The binder covers a largely hydrophobic face of a β-sheet, together with the adjoining loops and the edge of a short helix, on a pyridoxamine 5'-phosphate oxidase family protein from Nocardioides islandensis. It is a 72-residue minibinder whose first helix lies across the sheet while its second reaches the target's helix.

Target sequence, possibly one domain of the protein: MVTSTAPDGALHARPMTPQQVTDDLEAWFFISRSSEHAADLVARPRVNLSFQGSGDWLSVAGKAAIVDDRRLAEEMWNPVVDAWFPDGPGDPDVVLLRVAAESAEYWKAPGGRVASVLSFVKAKLNGRPLEGESGAVDVA

Starting binder: RHLLLILLHKFHAQIQRGIWLQQRQDYLDYKANSSGSPASRARIRKMKRDAAIFRRGWLRARAAHRAAIRAA

The predicted pose of the binder on its target:
């Protein structure tokens, strides 16, 4: 799920498929240039990426940028994207979204149930030491 | 930084595997109900190729996840 901010400050989340994750902590997506979601990301590039697995969750705070790169779009093209954009990678409405991760929180439920204190791992992206060990509590 | 990289690759691999399994299931379902016409056979070949693309995507993402773990 990718969460963006509308002009009125409302948060909207949409399912988007990460096409690549790089070793530089970037996640790459396809997006429609003309979409309302793309306009929101250009105007207010701070985003959240939320991931849900089997008994774990990852929340990533990041910064989005639109990348109009035809060659990269062709390299990343696949059948699922082709179904969303049937005119192919040459479609001028097809652009890339790069999200650079800045910080994240991670939760893992013991036994796959309710998450409580002491089971969470937090990571800082800026290379600083982890702050506080077991103070954070959150429920999924 | 290392933990976030491990987690991003982990969730990316999970997503790619899910896509592959769905493509594989759609291929098997279509094949089982196929009329056998030339158009139907061509679609079966395409669906099989598409599933293989996502299987390779999953395996690449899994390899990246494993590499991130080893570098920790």

All structures and outcomes here are model-based predictions, and none has been tested in the laboratory. Each step mutates the template, meaning the best design so far. Mutations are always in the binder, and those made together share one outcome.

## Step 1: L3→Q, F11→H

L3 touches the target's V121, while F11 sits among its F51, Q52, G53, D56, W57, L58 and Y106. The predicted verdict on binding is steady, and the template stays.

Q3 meets the target's Y106, and H11 keeps F51, D56 and L58. Binder L8 also reaches L58. A smaller flat ring seems able to fill the core of this pocket.

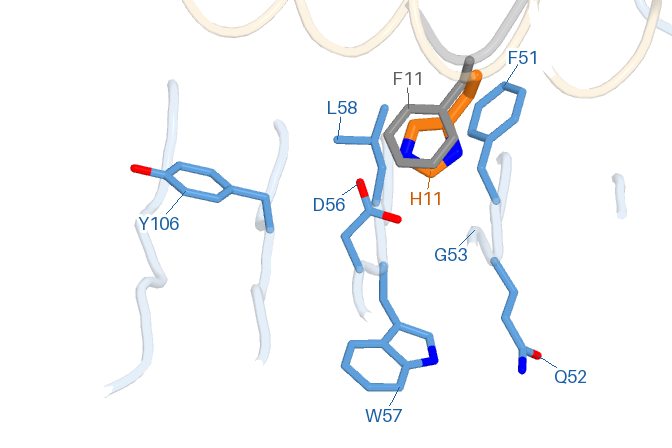
F11→H beside target F51, D56 and L58, with the old side chain gray, the new one orange and target residues blue. Dashes in these pictures mark polar contacts in a single prediction; the text goes by what most predictions agree on, which may be fewer bonds.

## Step 2: L4→Y, F11→V, I53→Y

L4 rests on the target's L25, L58 and A104, F11 fills its pocket, and I53 touches target P79. Applied together, these mutations are predicted to be very detrimental to binding, and they are dropped.

The model cannot place this variant reliably, so its contacts are unknown. Valine may be too short to replace a ring, or either tyrosine too bulky.

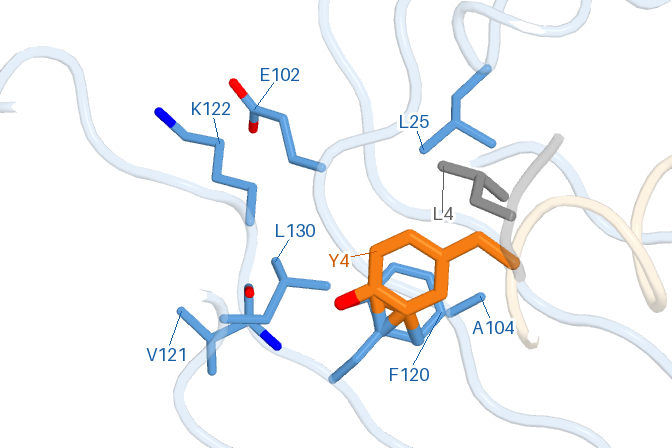
L4→Y with target L25, E102 and A104.

## Step 3: R1→W, H12→Q

R1 lies against the target's L25. H12 covers target P18, Q20 and V21 and hydrogen-bonds to the P18 backbone. For this pair, the model expects binding to fall, so the template stands.

No dependable complex emerges. Glutamine can still form hydrogen bonds but lacks a ring to lay over the proline, which may matter, although the tryptophan could also be responsible.

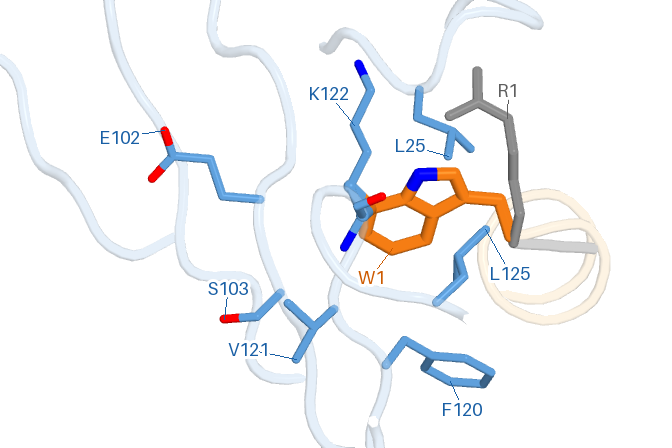
R1→W with target L25, E102 and F120.

## Step 4: D50→F, F54→R

On the second helix, D50 touches the target's P79, and F54 covers its N78, P79 and V80. The pair is predicted to impair binding and is not kept.

F50 still meets P79. R54 hydrogen-bonds to N78 and touches V80 but leaves P79, and binder Q16 gains a hydrogen bond to the target's P18 backbone. Putting a charge beside nonpolar V80, or removing the aspartate, may cost more than those bonds return.

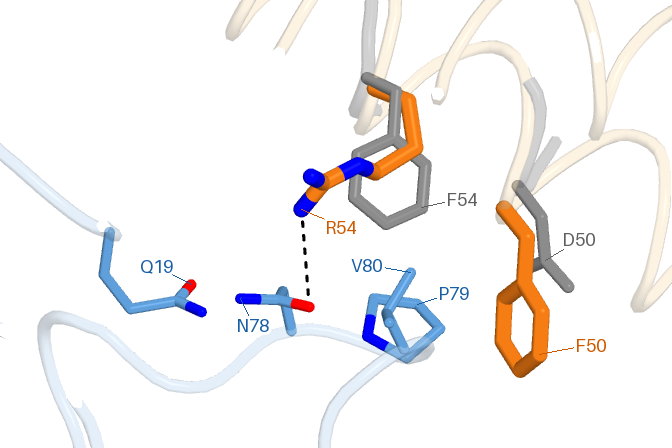
F54→R and D50→F with target N78, P79 and V80.

## Step 5: L4→T, G57→I

L4 contacts the target's L25, L58 and A104, whereas G57 has no steady partner. The predicted effect on binding, judged against the template, is an improvement, and this variant becomes the template.

T4 keeps only L25, I57 grazes target N78, and binder Q16 hydrogen-bonds to the target's P18 backbone. These contacts do little to explain the gain. Replacing glycine may steady the second helix, or a smaller residue at position 4 may let the first settle.

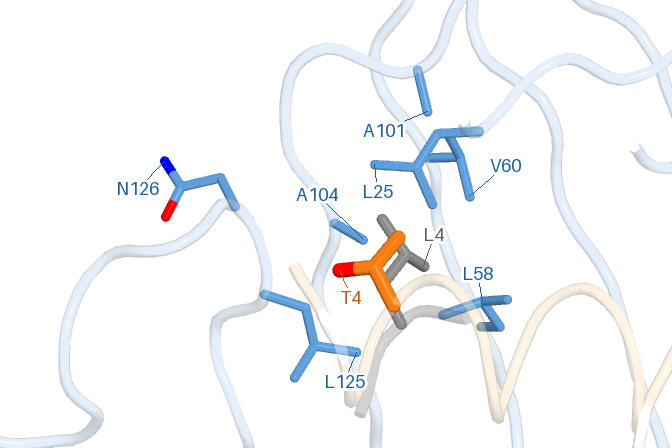
L4→T with target L25, L58 and A104.

## Step 6: H9→R, H12→F, F54→N

H9 touches the target's V21 and hydrogen-bonds to its D23. H12 lies over target P18, Q20 and V21, bonding to the P18 backbone, and F54 covers target N78, P79 and V80. The variant is expected to gain affinity, and all three mutations carry forward.

R9 keeps V21, hydrogen-bonds to its backbone and forms a salt bridge with D23. F12 gives up the hydrogen bond but spreads across P18, Q19, Q20 and V21. N54 only skims its old partners, while binder I57 settles against N78. The charge pairing and broader ring contact plausibly outweigh the packing lost at position 54.

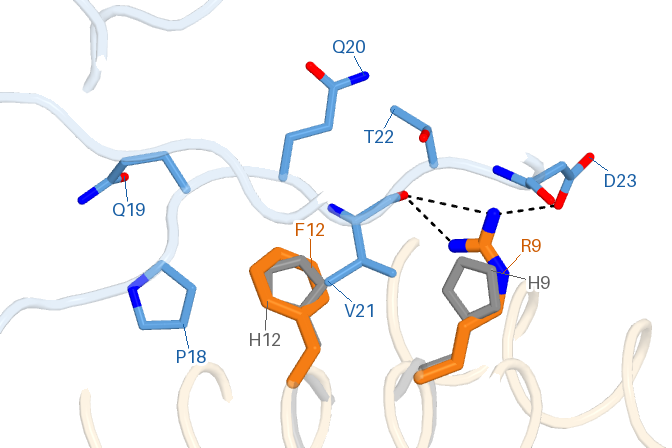
H12→F and H9→R along the target's P18 to D23.

## Step 7: R9→L, F11→I

R9 engages the target's V21 and D23, and F11 occupies the pocket by target F51 and L58. The predicted binding verdict is much worsened, and both mutations are discarded.

The binder's placement is uncertain. Leucine cannot form a salt bridge, and isoleucine, like valine in step 2, is branched and lacks a flat face, so either could explain the loss.

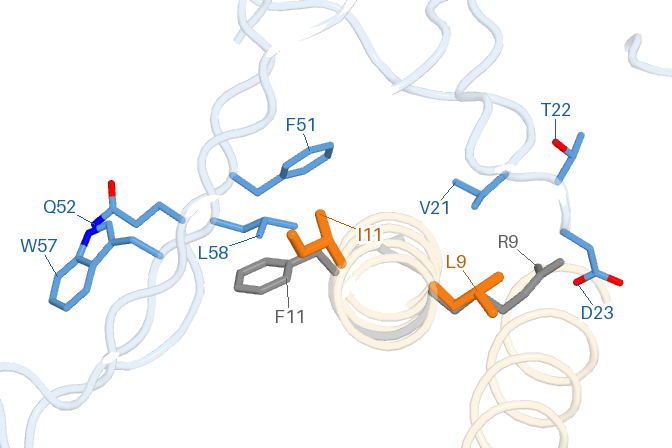
F11→I and R9→L near target V21, D23, F51 and L58, with the variant laid onto the earlier design's pose.

## Step 8: F11→Y, I53→F

F11 spans its pocket from target F51 to Y106, and I53 touches target P79. In this binder, the pair is predicted to be detrimental to binding, leaving the template unchanged.

Y11 hydrogen-bonds to the target's D56 and to the backbone of D56 and W57, but loses G53 and Y106. F53 contacts target N78 and P79. The new bonds may not repay stripping water from a hydroxyl, or position 53 may be poorly suited to a ring.

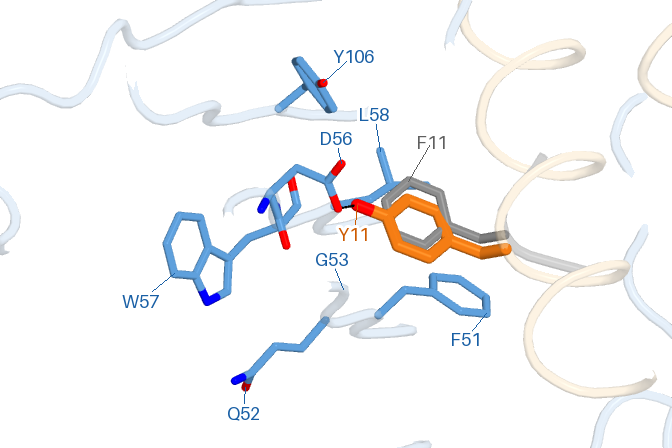
F11→Y with target F51, D56, W57 and L58.

## Step 9: R9→K, N54→L

R9 binds the target's V21 and D23, while N54 brushes its N78, P79 and V80. For these mutations, the model expects binding to hold, and the template is retained.

K9 preserves the D23 salt bridge without the V21 contacts, and L54 rests on P79 and V80. Positive charge may be the main requirement at position 9, though a small loss there could be offset by the leucine.

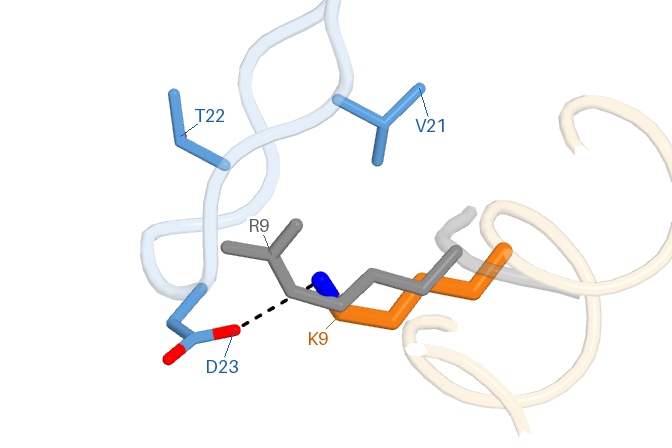
R9→K with target V21, T22 and D23.

## Step 10: L3→M, D50→Y

In the current template, L3 touches the target's L125 and D50 its P79. This pair is expected to impair binding severely, and it is set aside.

The binder shifts. M3 has no steady partner, Y50 meets target N78 instead of P79, and binder L8 loses target L58. As in step 4, a ring at position 50 accompanies a loss, perhaps because its bulk disturbs the fit.

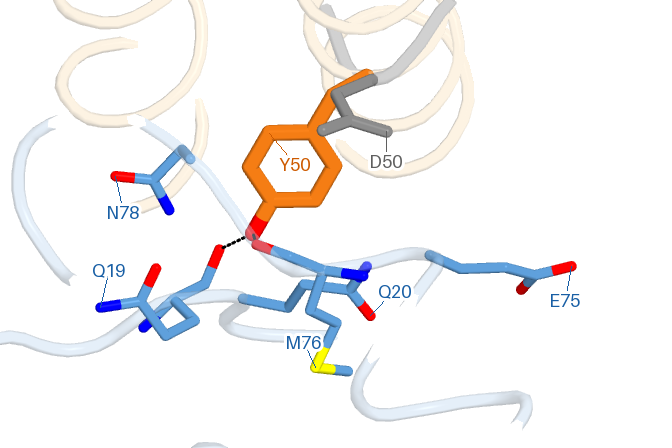
D50→Y near target E75, M76 and N78, with the old binder laid onto the new pose.

## Step 11: L3→Q, I57→L

L3 contacts the target's L125, and I57 its N78. Relative to the template, the predicted effect on binding is a reduction, so neither is adopted.

Q3 moves to target Y106, and L57 keeps N78. Binder T4 gains target A104, binder L7 trades target L58 for D56 and K108, and F11 loses Y106. Looser packing on the sheet may be the cause. L3→Q was part of a neutral pair in step 1, which hints at I57→L, but the template was different then.

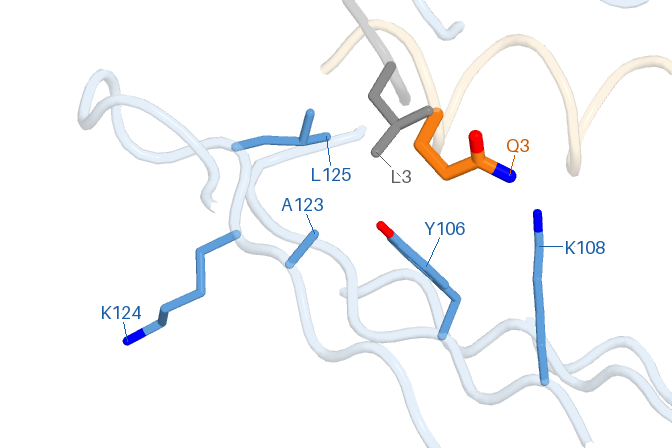
L3→Q with target Y106, K108 and L125.

## Step 12: R1→M, F12→D

R1 now only grazes the target's D23, while F12 covers its P18 through V21. The variant is predicted to lose much of its affinity and goes no further.

The binder moves, M1 finds no lasting contact, and D12 just reaches P18. Binder L8 loses target L25, and binder I15 loses P18. A short, charged side chain probably cannot replace a ring over this stretch, consistent with the glutamine variant in step 3.

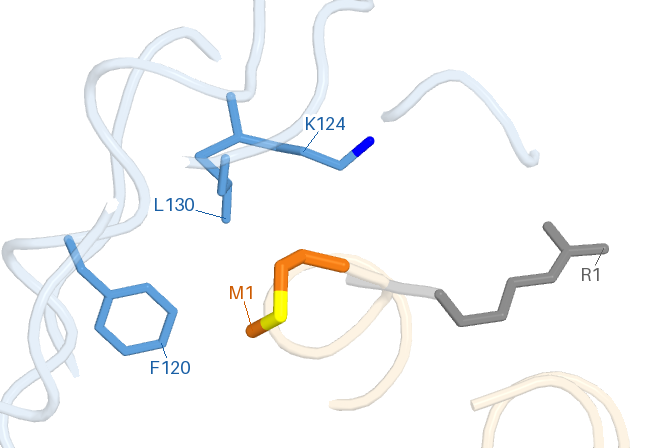
R1→M with target F120, K124 and L130, showing the old binder laid onto the new pose.

## Step 13: L5→I, L8→H, K10→F

L5 touches the target's D23 and L25, L8 lies on its L25, F51 and L58, and K10 forms a salt bridge with its D56. The computed verdict on binding is far worse, and the template stays.

No trustworthy binding arrangement is found. Placing polar histidine on a hydrophobic patch and removing a salt bridge are both plausible costs, and the isoleucine's share is unknown.

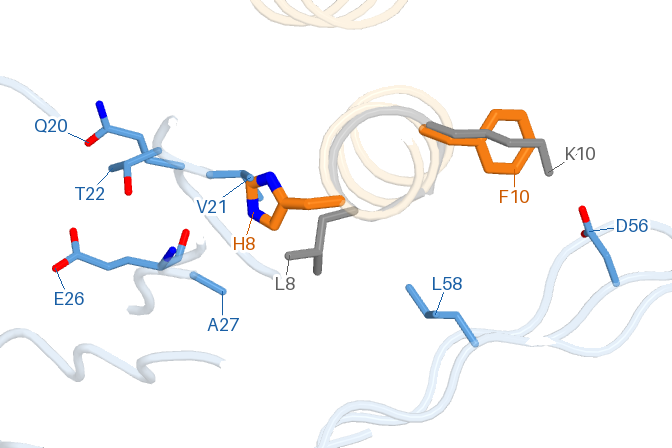
L8→H and K10→F near target V21, D56 and L58, with the variant laid onto the earlier design's pose.

## Step 14: H2→V, N54→R

H2 has no steady contact with the target, and N54 lightly touches target N78, P79 and V80. Together, the mutations are predicted to be strongly detrimental to binding and are rejected.

V2 also lacks a partner, and R54 contacts only V80. The contacts do not explain so large a drop. Arginine here also accompanied the loss in step 4, suggesting that a long, charged side chain suits this spot poorly.

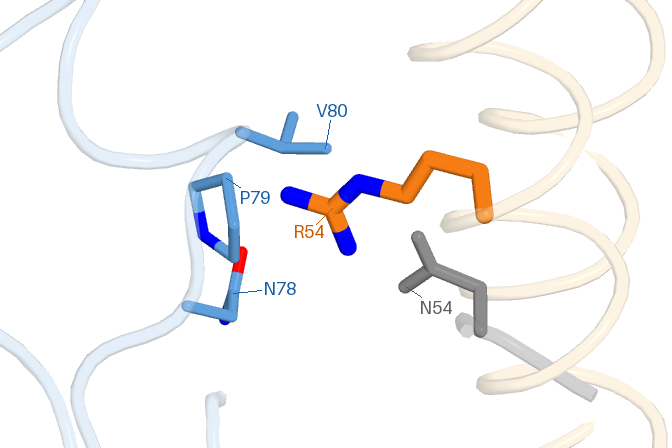
N54→R with target N78, P79 and V80.

## Step 15: L7→V, L8→Y, F11→Y

L7 rests on the target's L58 and Y106, L8 on its L25, F51 and L58, and F11 in the neighbouring pocket. For this trio, the model expects binding to fall sharply, so none carries forward.

V7 keeps both partners. Y8 retains L25 and F51 and exchanges L58 for target V21 and V60, while Y11 forms the same hydrogen bonds as in step 8. Two tyrosines may crowd the sheet and bury polar groups where plain hydrocarbon fits better.

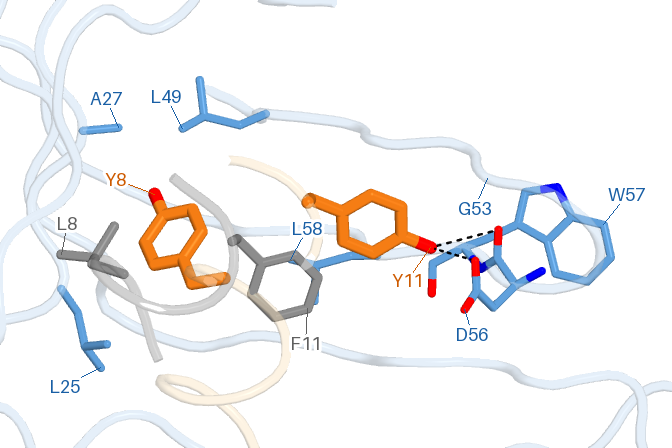
F11→Y and L8→Y with target L25, D56, W57 and L58.

## Step 16: R1→H, Q23→Y

R1 just reaches the target's D23, and binder Q23 skims the target's P79 and V80. The pair is predicted to improve binding, and the variant becomes the template.

H1 only brushes target L25. Y23 lies against P79 and V80, and binder I19 gains contact with V80. Fuller cover of this nonpolar helix edge is the likelier explanation, though neither mutation is tried alone.

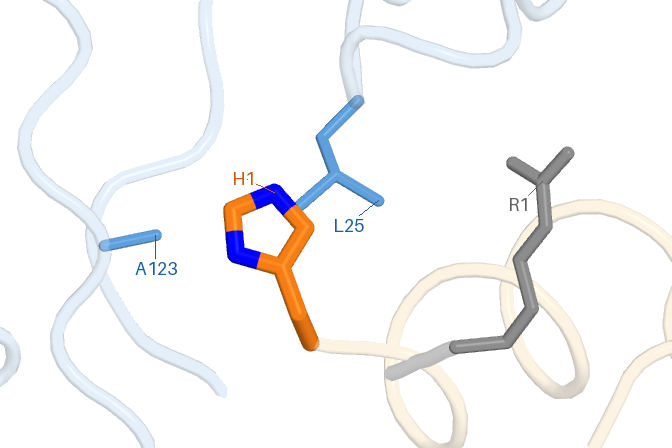
R1→H with target L25 and A123, showing the old binder laid onto the new pose.

## Step 17: F11→I, D50→S

F11 fills the pocket around target F51, D56 and L58, and D50 touches target P79. Against the template, the predicted effect on binding is a large reduction, and both are dropped.

I11 keeps only F51 and L58, and S50 has no steady contact. Binder L7 loses L58, binder L8 loses F51, and binder K10 comes close to the target's like-charged K108. The ring at position 11 probably helps seat its neighbours too, although losing the aspartate may contribute.

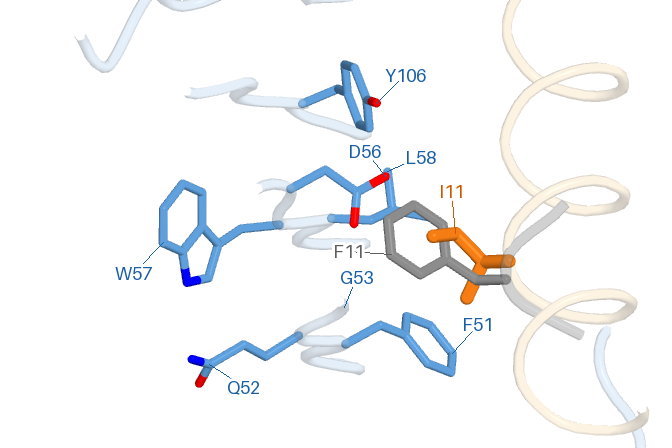
F11→I with target F51, D56, L58 and Y106.

## What the target wants

The best design comes from step 16 and carries R1→H, L4→T, H9→R, H12→F, Q23→Y, F54→N and G57→I. It is predicted to bind far better than the starting binder, with a confidently modelled interface.

Final binder: HHLTLILLRKFFAQIQRGIWLQYRQDYLDYKANSSGSPASRARIRKMKRDAAINRRIWLRARAAHRAAIRAA

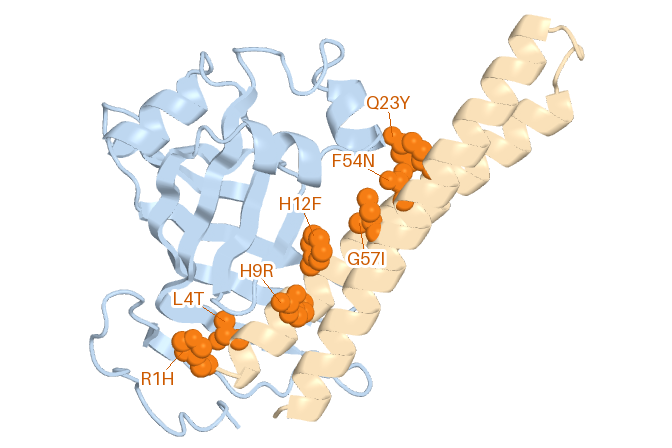
The final complex, with the target pale blue, the binder pale orange and the side chains that differ from the start as orange spheres.

The predictions favor a first helix with a hydrophobic centre: L7, L8 and I15 over the target's sheet around F51 and L58, a flat ring at position 11, and phenylalanine at 12 across target P18 to V21. Phenylalanine is retained at 11, with histidine apparently tolerated. Positive charges flank this core, arginine or lysine at 9 pairing with target D23 and K10 with target D56. Compact threonine suffices at 4.

At the target's N78, P79 and V80, the favored design offers I19, Y23, I53 and I57, keeps D50, and accepts asparagine or leucine at 54.

The predictions argue against valine, isoleucine or tyrosine at 11, polar rings at 8, glutamine or aspartate at 12, rings at 50 or 53, and arginine at 54. Extra hydrogen bonds do not reliably make up for lost packing. Because every step combines mutations, these preferences remain inferences, strongest where a pattern recurs.